Q: The target is small ribosomal subunit protein bS20 from unclassified Candidatus Dependentiae.

Target sequence: MANTKSAKKNIRKSEQRRLVNASRRTAVKTSIKKVNVALEAGATKEVAEQLLRTVSAELGRAKSKGTIHRNAAARRMSRLAKKVAGAYATK

Starting binder sequence: SRVWTFIAPEVVIIIRDSGDGTVKVYIVFDDGTVERFTIPVKSEEEAEEVVRRLIEMAIRYLRENGMEFKFFPN

Backbone model:
């Protein structure tokens, strides 16, 4: 019970970070981090796949803006998709 | 082990009842910062109460900040 206050504190910290970080996001890097943390946390396959779709969208955006070459985007997506598939292969 | 997840534009919140006497929380922010918390519980009944309270807090936070979110109950 005592640690419920810690979780509450960190939800408020998330609100403050949202206000500070609105202009500083690195969307591709963060979207990949979300997948990796979800795998660490034991999230469901459905959650991991939803987060992987976000990575695909962010890589597509970066490719369109010339930030990343299409072959590099495809390779990053393939590696991450294999990692997700491996995490759920026996489940 | 049961897991509940919120996916929102600026944050992902994951709550896990590990079944080992703990409830774990993972929060991933848009700046790449990750917060990890472990909440000890003395029983499954306490774990269920803690999880319910965490879910309520997450929903309130997301709504108060105007974030549309998708909830994945497990």
């Amino acid at each position: 019970m005592a640690n419920t206050k810690s979780a509450k504190k960190n939800i408020r910290k998330s609100e403050q970070r949202r206000l500070v970080n609105a202009s500083r996001r690195t969307a591709v890097k963060t979207s990949i981090k979300k997948v990796n943390v979800a795998l660490e946390a034991g999230a469901t396959k459905e959650v991991a796949e939803q987060l992987l779709r976000t990575v695909s969208a962010e890589l597509g955006r970066a490719k369109s803006k010339g930030t990343i070459h299409r072959n590099a985007a495809a390779r990053r997506m393939s590696r991450l998709a294999k990692k997700v598939a491996g995490a759920y292969a026996t489940k | 082990s049961r897991v509940w997840t919120f996916i929102a534009p600026e944050v992902v919140i994951i709550i896990r009842d590990s079944g080992d006497g703990t409830v774990k929380v993972y929060i991933v922010f848009d700046d790449g910062t990750v917060e990890r918390f472990t909440i000890p519980v003395k029983s499954e009944e306490e774990a269920e109460e803690v999880v319910r309270r965490l879910i309520e807090m997450a929903i309130r936070y997301l709504r108060e900040n105007g974030m549309e979110f998708k909830f994945f109950p497990n």

A: All structures and binding changes here are computed predictions, not measurements.

Q: What does R36Q do, in the binder's fourth strand?

A: The modelled interaction gets weaker. R36 forms a salt bridge with target E40, which neutral glutamine only grazes. The pose shifts, and binder Y26 also loses its packing against E40. The missing charge is a likely cause.

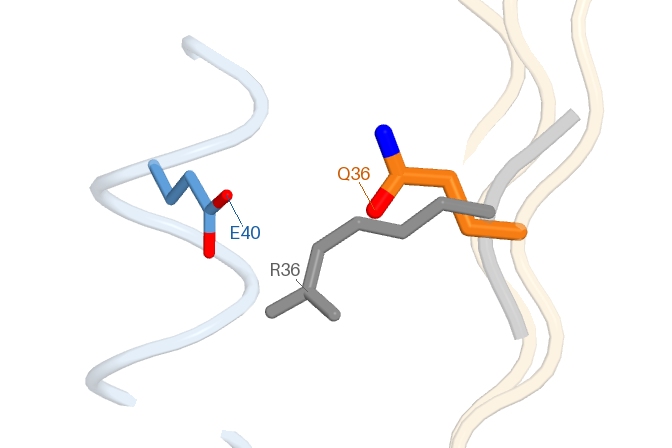
R36Q beside target E40, with the old side chain gray, the new one orange and target residues blue. Throughout, dashed lines are the polar contacts of just the one model drawn; some don't hold up in repeat predictions, and the text doesn't count them.

Q: And R36K?

A: Predicted affinity is about the same. Lysine keeps the salt bridge to target E40, although the pose moves. Taken with the glutamine mutant, this suggests that positive charge matters more here than arginine's shape. The starting design remains the incumbent.

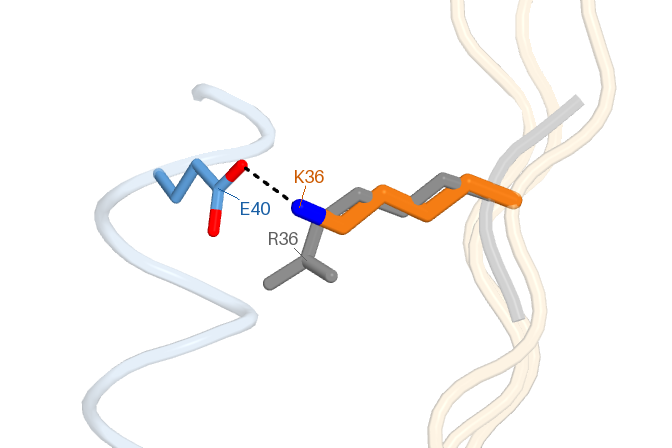
R36K beside target E40.

Q: What about A8Q, in the first strand?

A: It is expected to reduce affinity sharply. A8 has no consistent target contact, and the mutant cannot be placed reliably on the target. A larger polar side chain may disturb the binder's own packing, but the contacts cannot establish that.

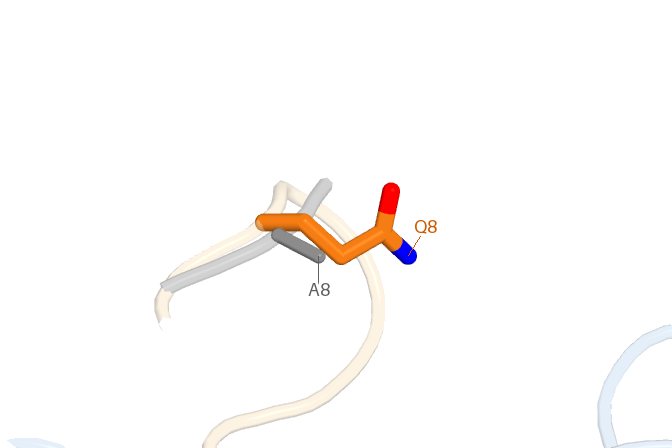
A8Q laid onto the earlier design's pose, with no target residue close enough to draw.

Q: How does Y61T fare, in the binder's helix?

A: This mutant is expected to be a much weaker binder. Y61 makes no lasting contact with the target, yet threonine leaves the pose uncertain. Losing an aromatic ring for a residue less suited to helices could unsettle the fold.

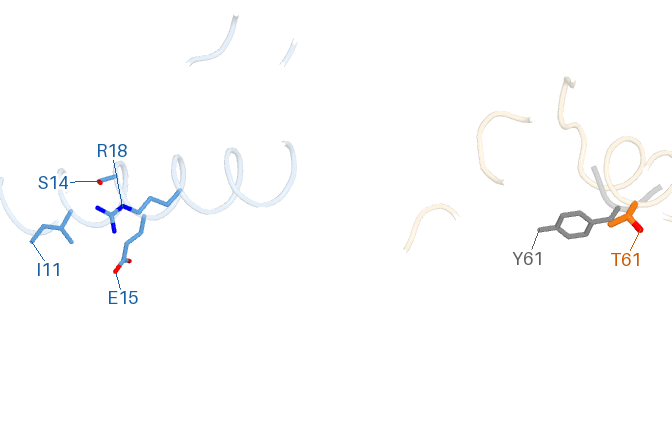
Y61T with target I11, S14, E15 and R18.

Q: And A58L, in the same helix?

A: The modelled interaction is essentially unchanged. Neither residue steadily engages the target. The pose shifts and binder D30 loses its salt bridge to target K34, so that pairing may be dispensable. The incumbent stays.

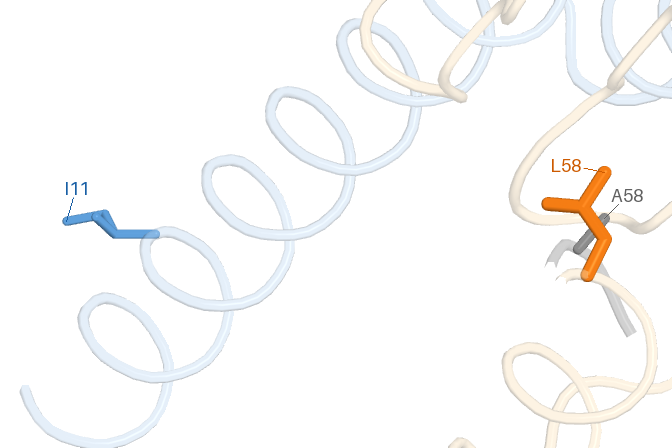
A58L with target I11.

Q: What happens with P73S, in the fifth strand?

A: It is expected to enhance affinity, and the mutant becomes the incumbent. Proline has no regular target contact, whereas serine brushes target T44, and binder V3 now rests against target A43. Removing proline's backbone constraint may let the sheet settle against this target loop.

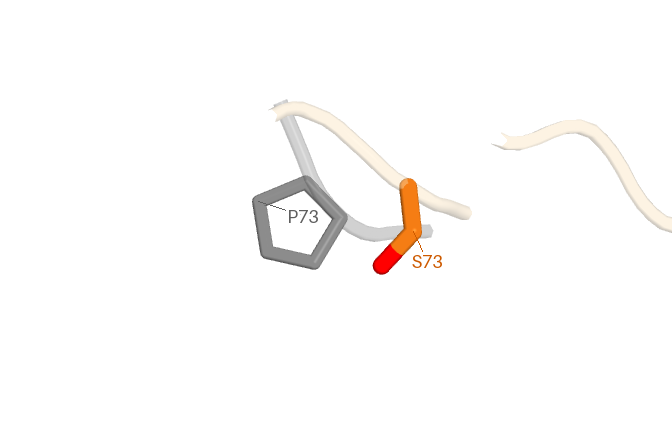
P73S, with no target residue close enough to draw.

Q: What of R52K, in the helix?

A: Predicted affinity holds about level, so R52 stays. The swap preserves the charge, and neither side chain has a persistent partner on the target.

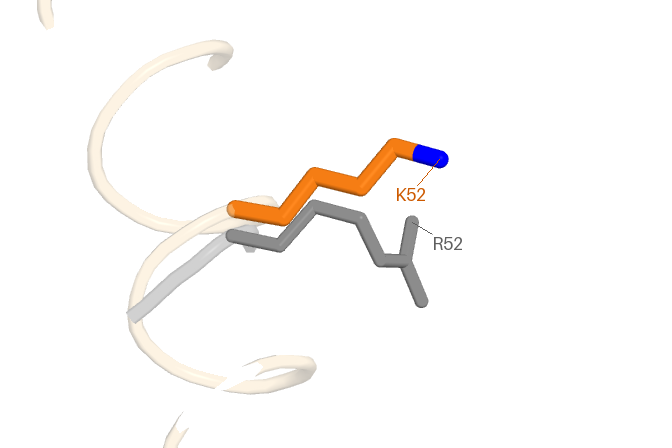
R52K, with no target residue close enough to draw.

Q: Suppose P9D, in a loop, is combined with V34W, in the fourth strand?

A: The modelled interaction gets much weaker. P9 only skims target K34, while D9 makes a backbone hydrogen bond with it. Tryptophan lies against target K33 and V37, as valine does, but binder G32 loses its backbone hydrogen bond to K33. The bulky ring may displace that neighbouring stretch, though neither mutation can be blamed individually.

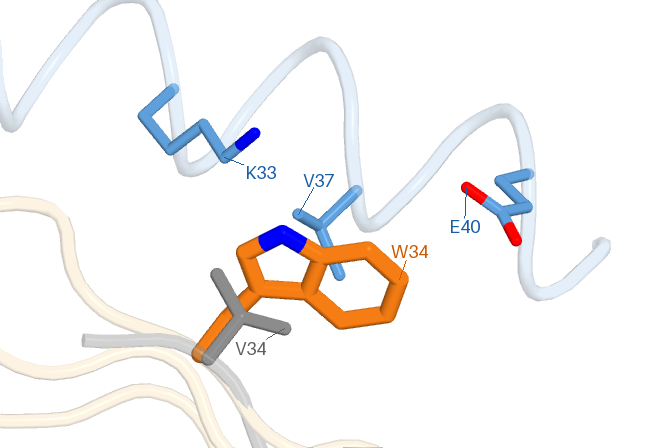
V34W with target K33, V37 and E40, the old binder laid onto the new pose.

Q: What does N74F do at the binder's C-terminus?

A: A weaker binder is expected. Both side chains sit against target T44, but the pose changes with phenylalanine. The large ring finds no new partner and may suit this small polar residue less well than asparagine does.

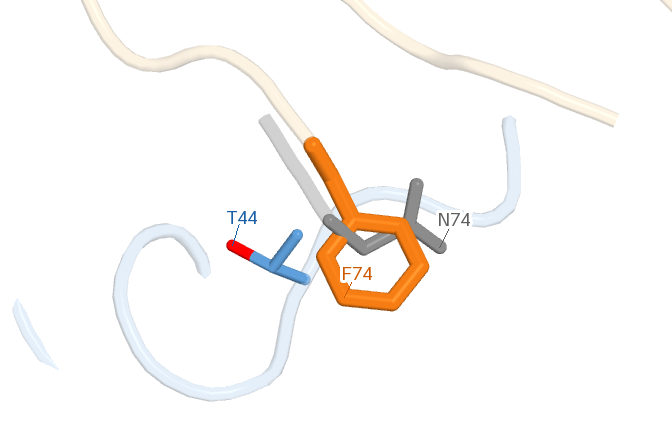
N74F beside target T44.

Q: And V3I, in the first strand?

A: It is expected to reduce affinity. Valine nestles against target A43, and isoleucine reaches G42 as well. That tight loop may have little room for an extra carbon, so a wider contact need not be a better fit.

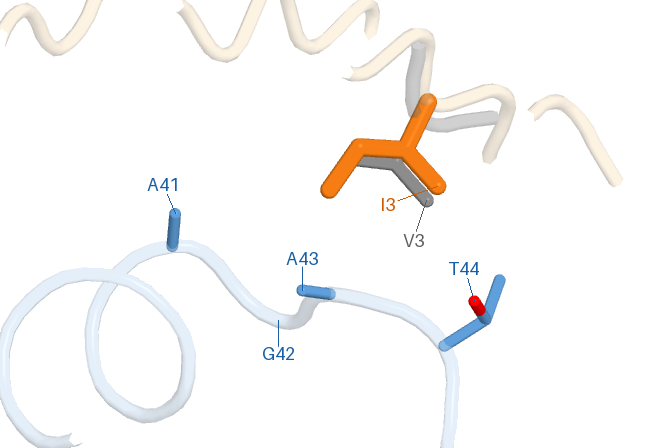
V3I with target A41, G42, A43 and T44.

Q: What if V3I comes with I7Q, in the same strand?

A: The modelled interaction becomes far weaker, and no dependable pose emerges. In the incumbent, V3 meets target A43 and I7 lies against target Q50 and L51. V3I alone costs less, so I7Q probably adds to the loss by putting a polar amide against the leucine.

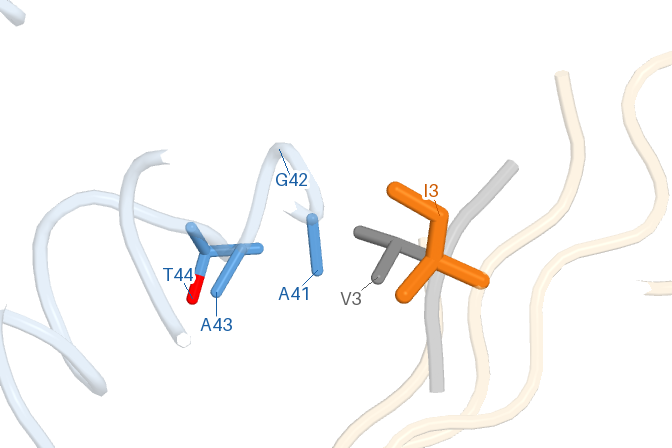
V3I in the double mutant, with target A41, G42, A43 and T44.

Q: How about K70Q, in the fifth strand?

A: No real change in affinity is predicted, and the incumbent stands. Lysine and glutamine both make only glancing contact with target Q50, so the charge seems to contribute little.

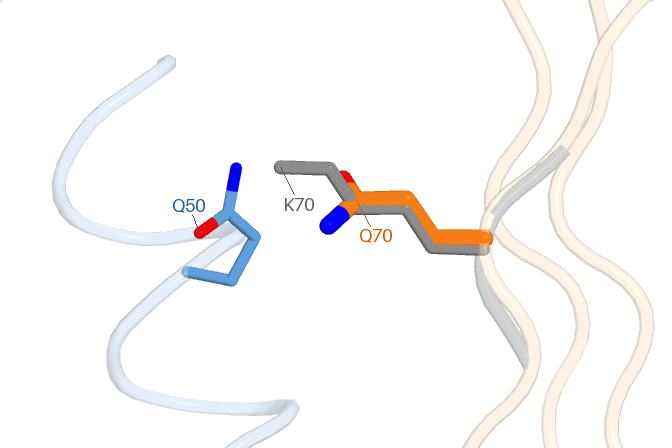
K70Q beside target Q50.

Q: What does V3L do?

A: This is expected to be a far weaker binder. Like isoleucine, leucine extends valine's contact with target A43 to G42. Crowding is again plausible, and leucine also lacks the beta branching that favors strands. The contacts alone do not explain its larger penalty.

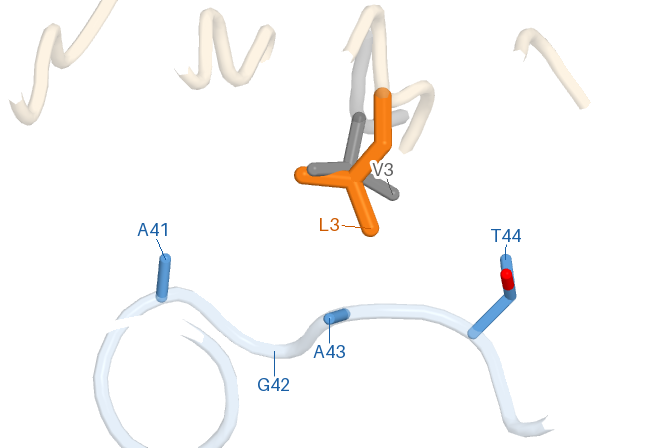
V3L with target A41, G42, A43 and T44.

Q: And E48R, in the helix, together with K70N?

A: The modelled interaction gets stronger, making this the new incumbent. Binder position 48 has no stable target contact with either charge, and N70 skims target Q50 much as lysine does. The contacts leave the gain unexplained, and neither mutation can be credited alone.

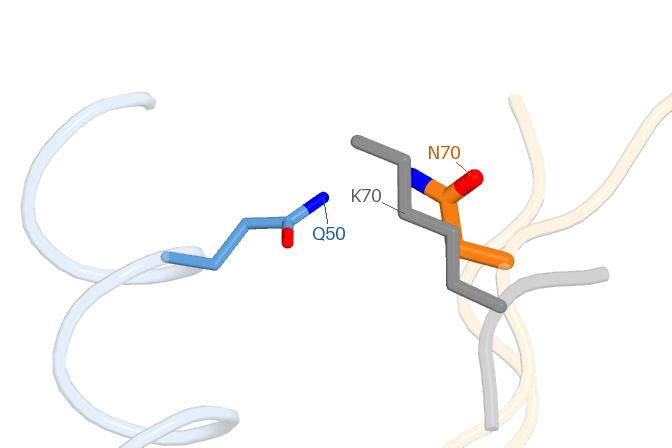
K70N beside target Q50.

Q: What about V3N?

A: Affinity is expected to fall. Asparagine trades valine's nonpolar contact with target A43 for a hydrogen bond to the backbone of target G42, which apparently does not compensate. Together with the isoleucine and leucine mutants, this points to a site suited to a compact hydrophobic side chain.

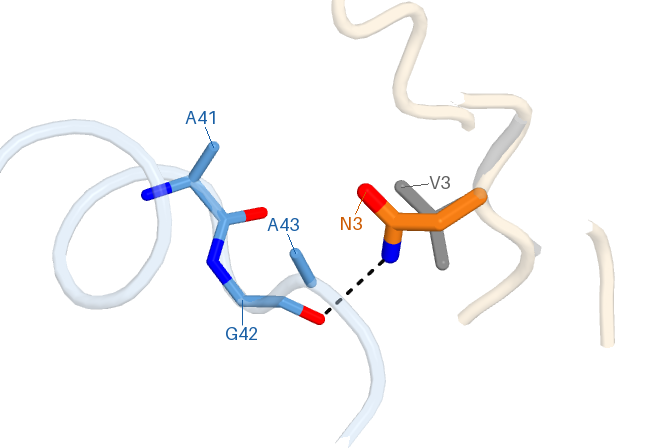
V3N with target A41, G42 and A43, the old binder laid onto the new pose.

Q: How does E35K fare, in the fourth strand?

A: It is expected to be a stronger binder and takes over as the incumbent. Position 35 lies between the binder's interface residues V34 and R36, but neither glutamate nor lysine holds a target contact. The charge reversal may act indirectly, since no direct interaction accounts for it.

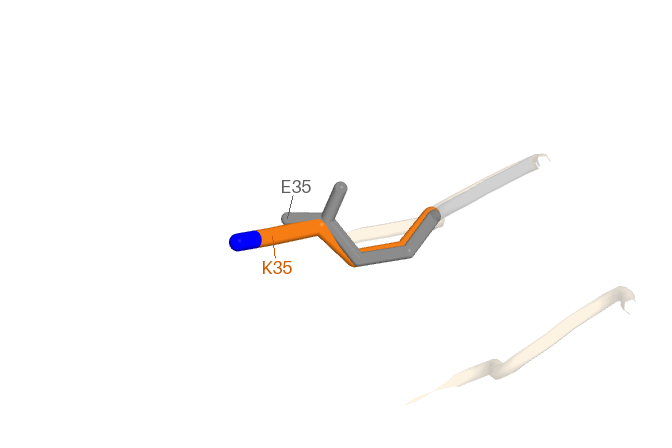
E35K, with no target residue close enough to draw.

Q: Which design is best overall?

A: The one carrying E35K, E48R, K70N and P73S. Its modelled interaction is much stronger than the starting design's, and its interface is predicted with confidence.

Final binder sequence: SRVWTFIAPEVVIIIRDSGDGTVKVYIVFDDGTVKRFTIPVKSEEEAREVVRRLIEMAIRYLRENGMEFNFFSN

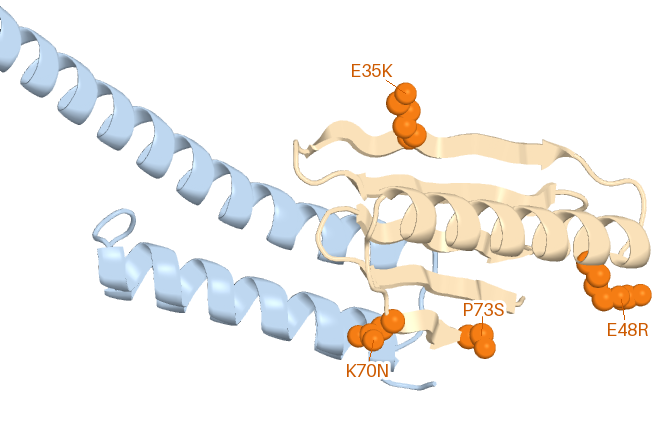
The final complex, with the target pale blue, the binder pale orange and side chains that differ from the start as orange spheres.

Q: What does this target want from a binder?

A: The predictions favor a largely nonpolar sheet laid across two target helices and their connecting loop. On one helix, binder V12, V28 and V34 cover target K33, K34 and V37, while I14 and Y26 extend the contact to A38, E40 and A41. On the other, binder T5, I7 and F72 cover target E46, V47, Q50 and L51. Many of these positions are never varied, so their importance is inferred from contacts.

Among polar contacts, the predictions favor arginine or lysine at binder position 36, facing target E40. The best design also has backbone hydrogen bonds from binder D30 and G32 to target T30 and K33, a salt bridge from D30 to target K34, and a hydrogen bond from binder R16 to the backbone of target A41.

At the target loop, they favor valine at binder position 3, serine over proline at 73, and asparagine over phenylalanine at 74. Away from the main contacts, they favor K35, the pairing of R48 with N70, and keeping A8 and Y61. They disfavor a larger or polar residue at position 3, glutamine at 36 and probably at 7, and the combination of P9D with V34W.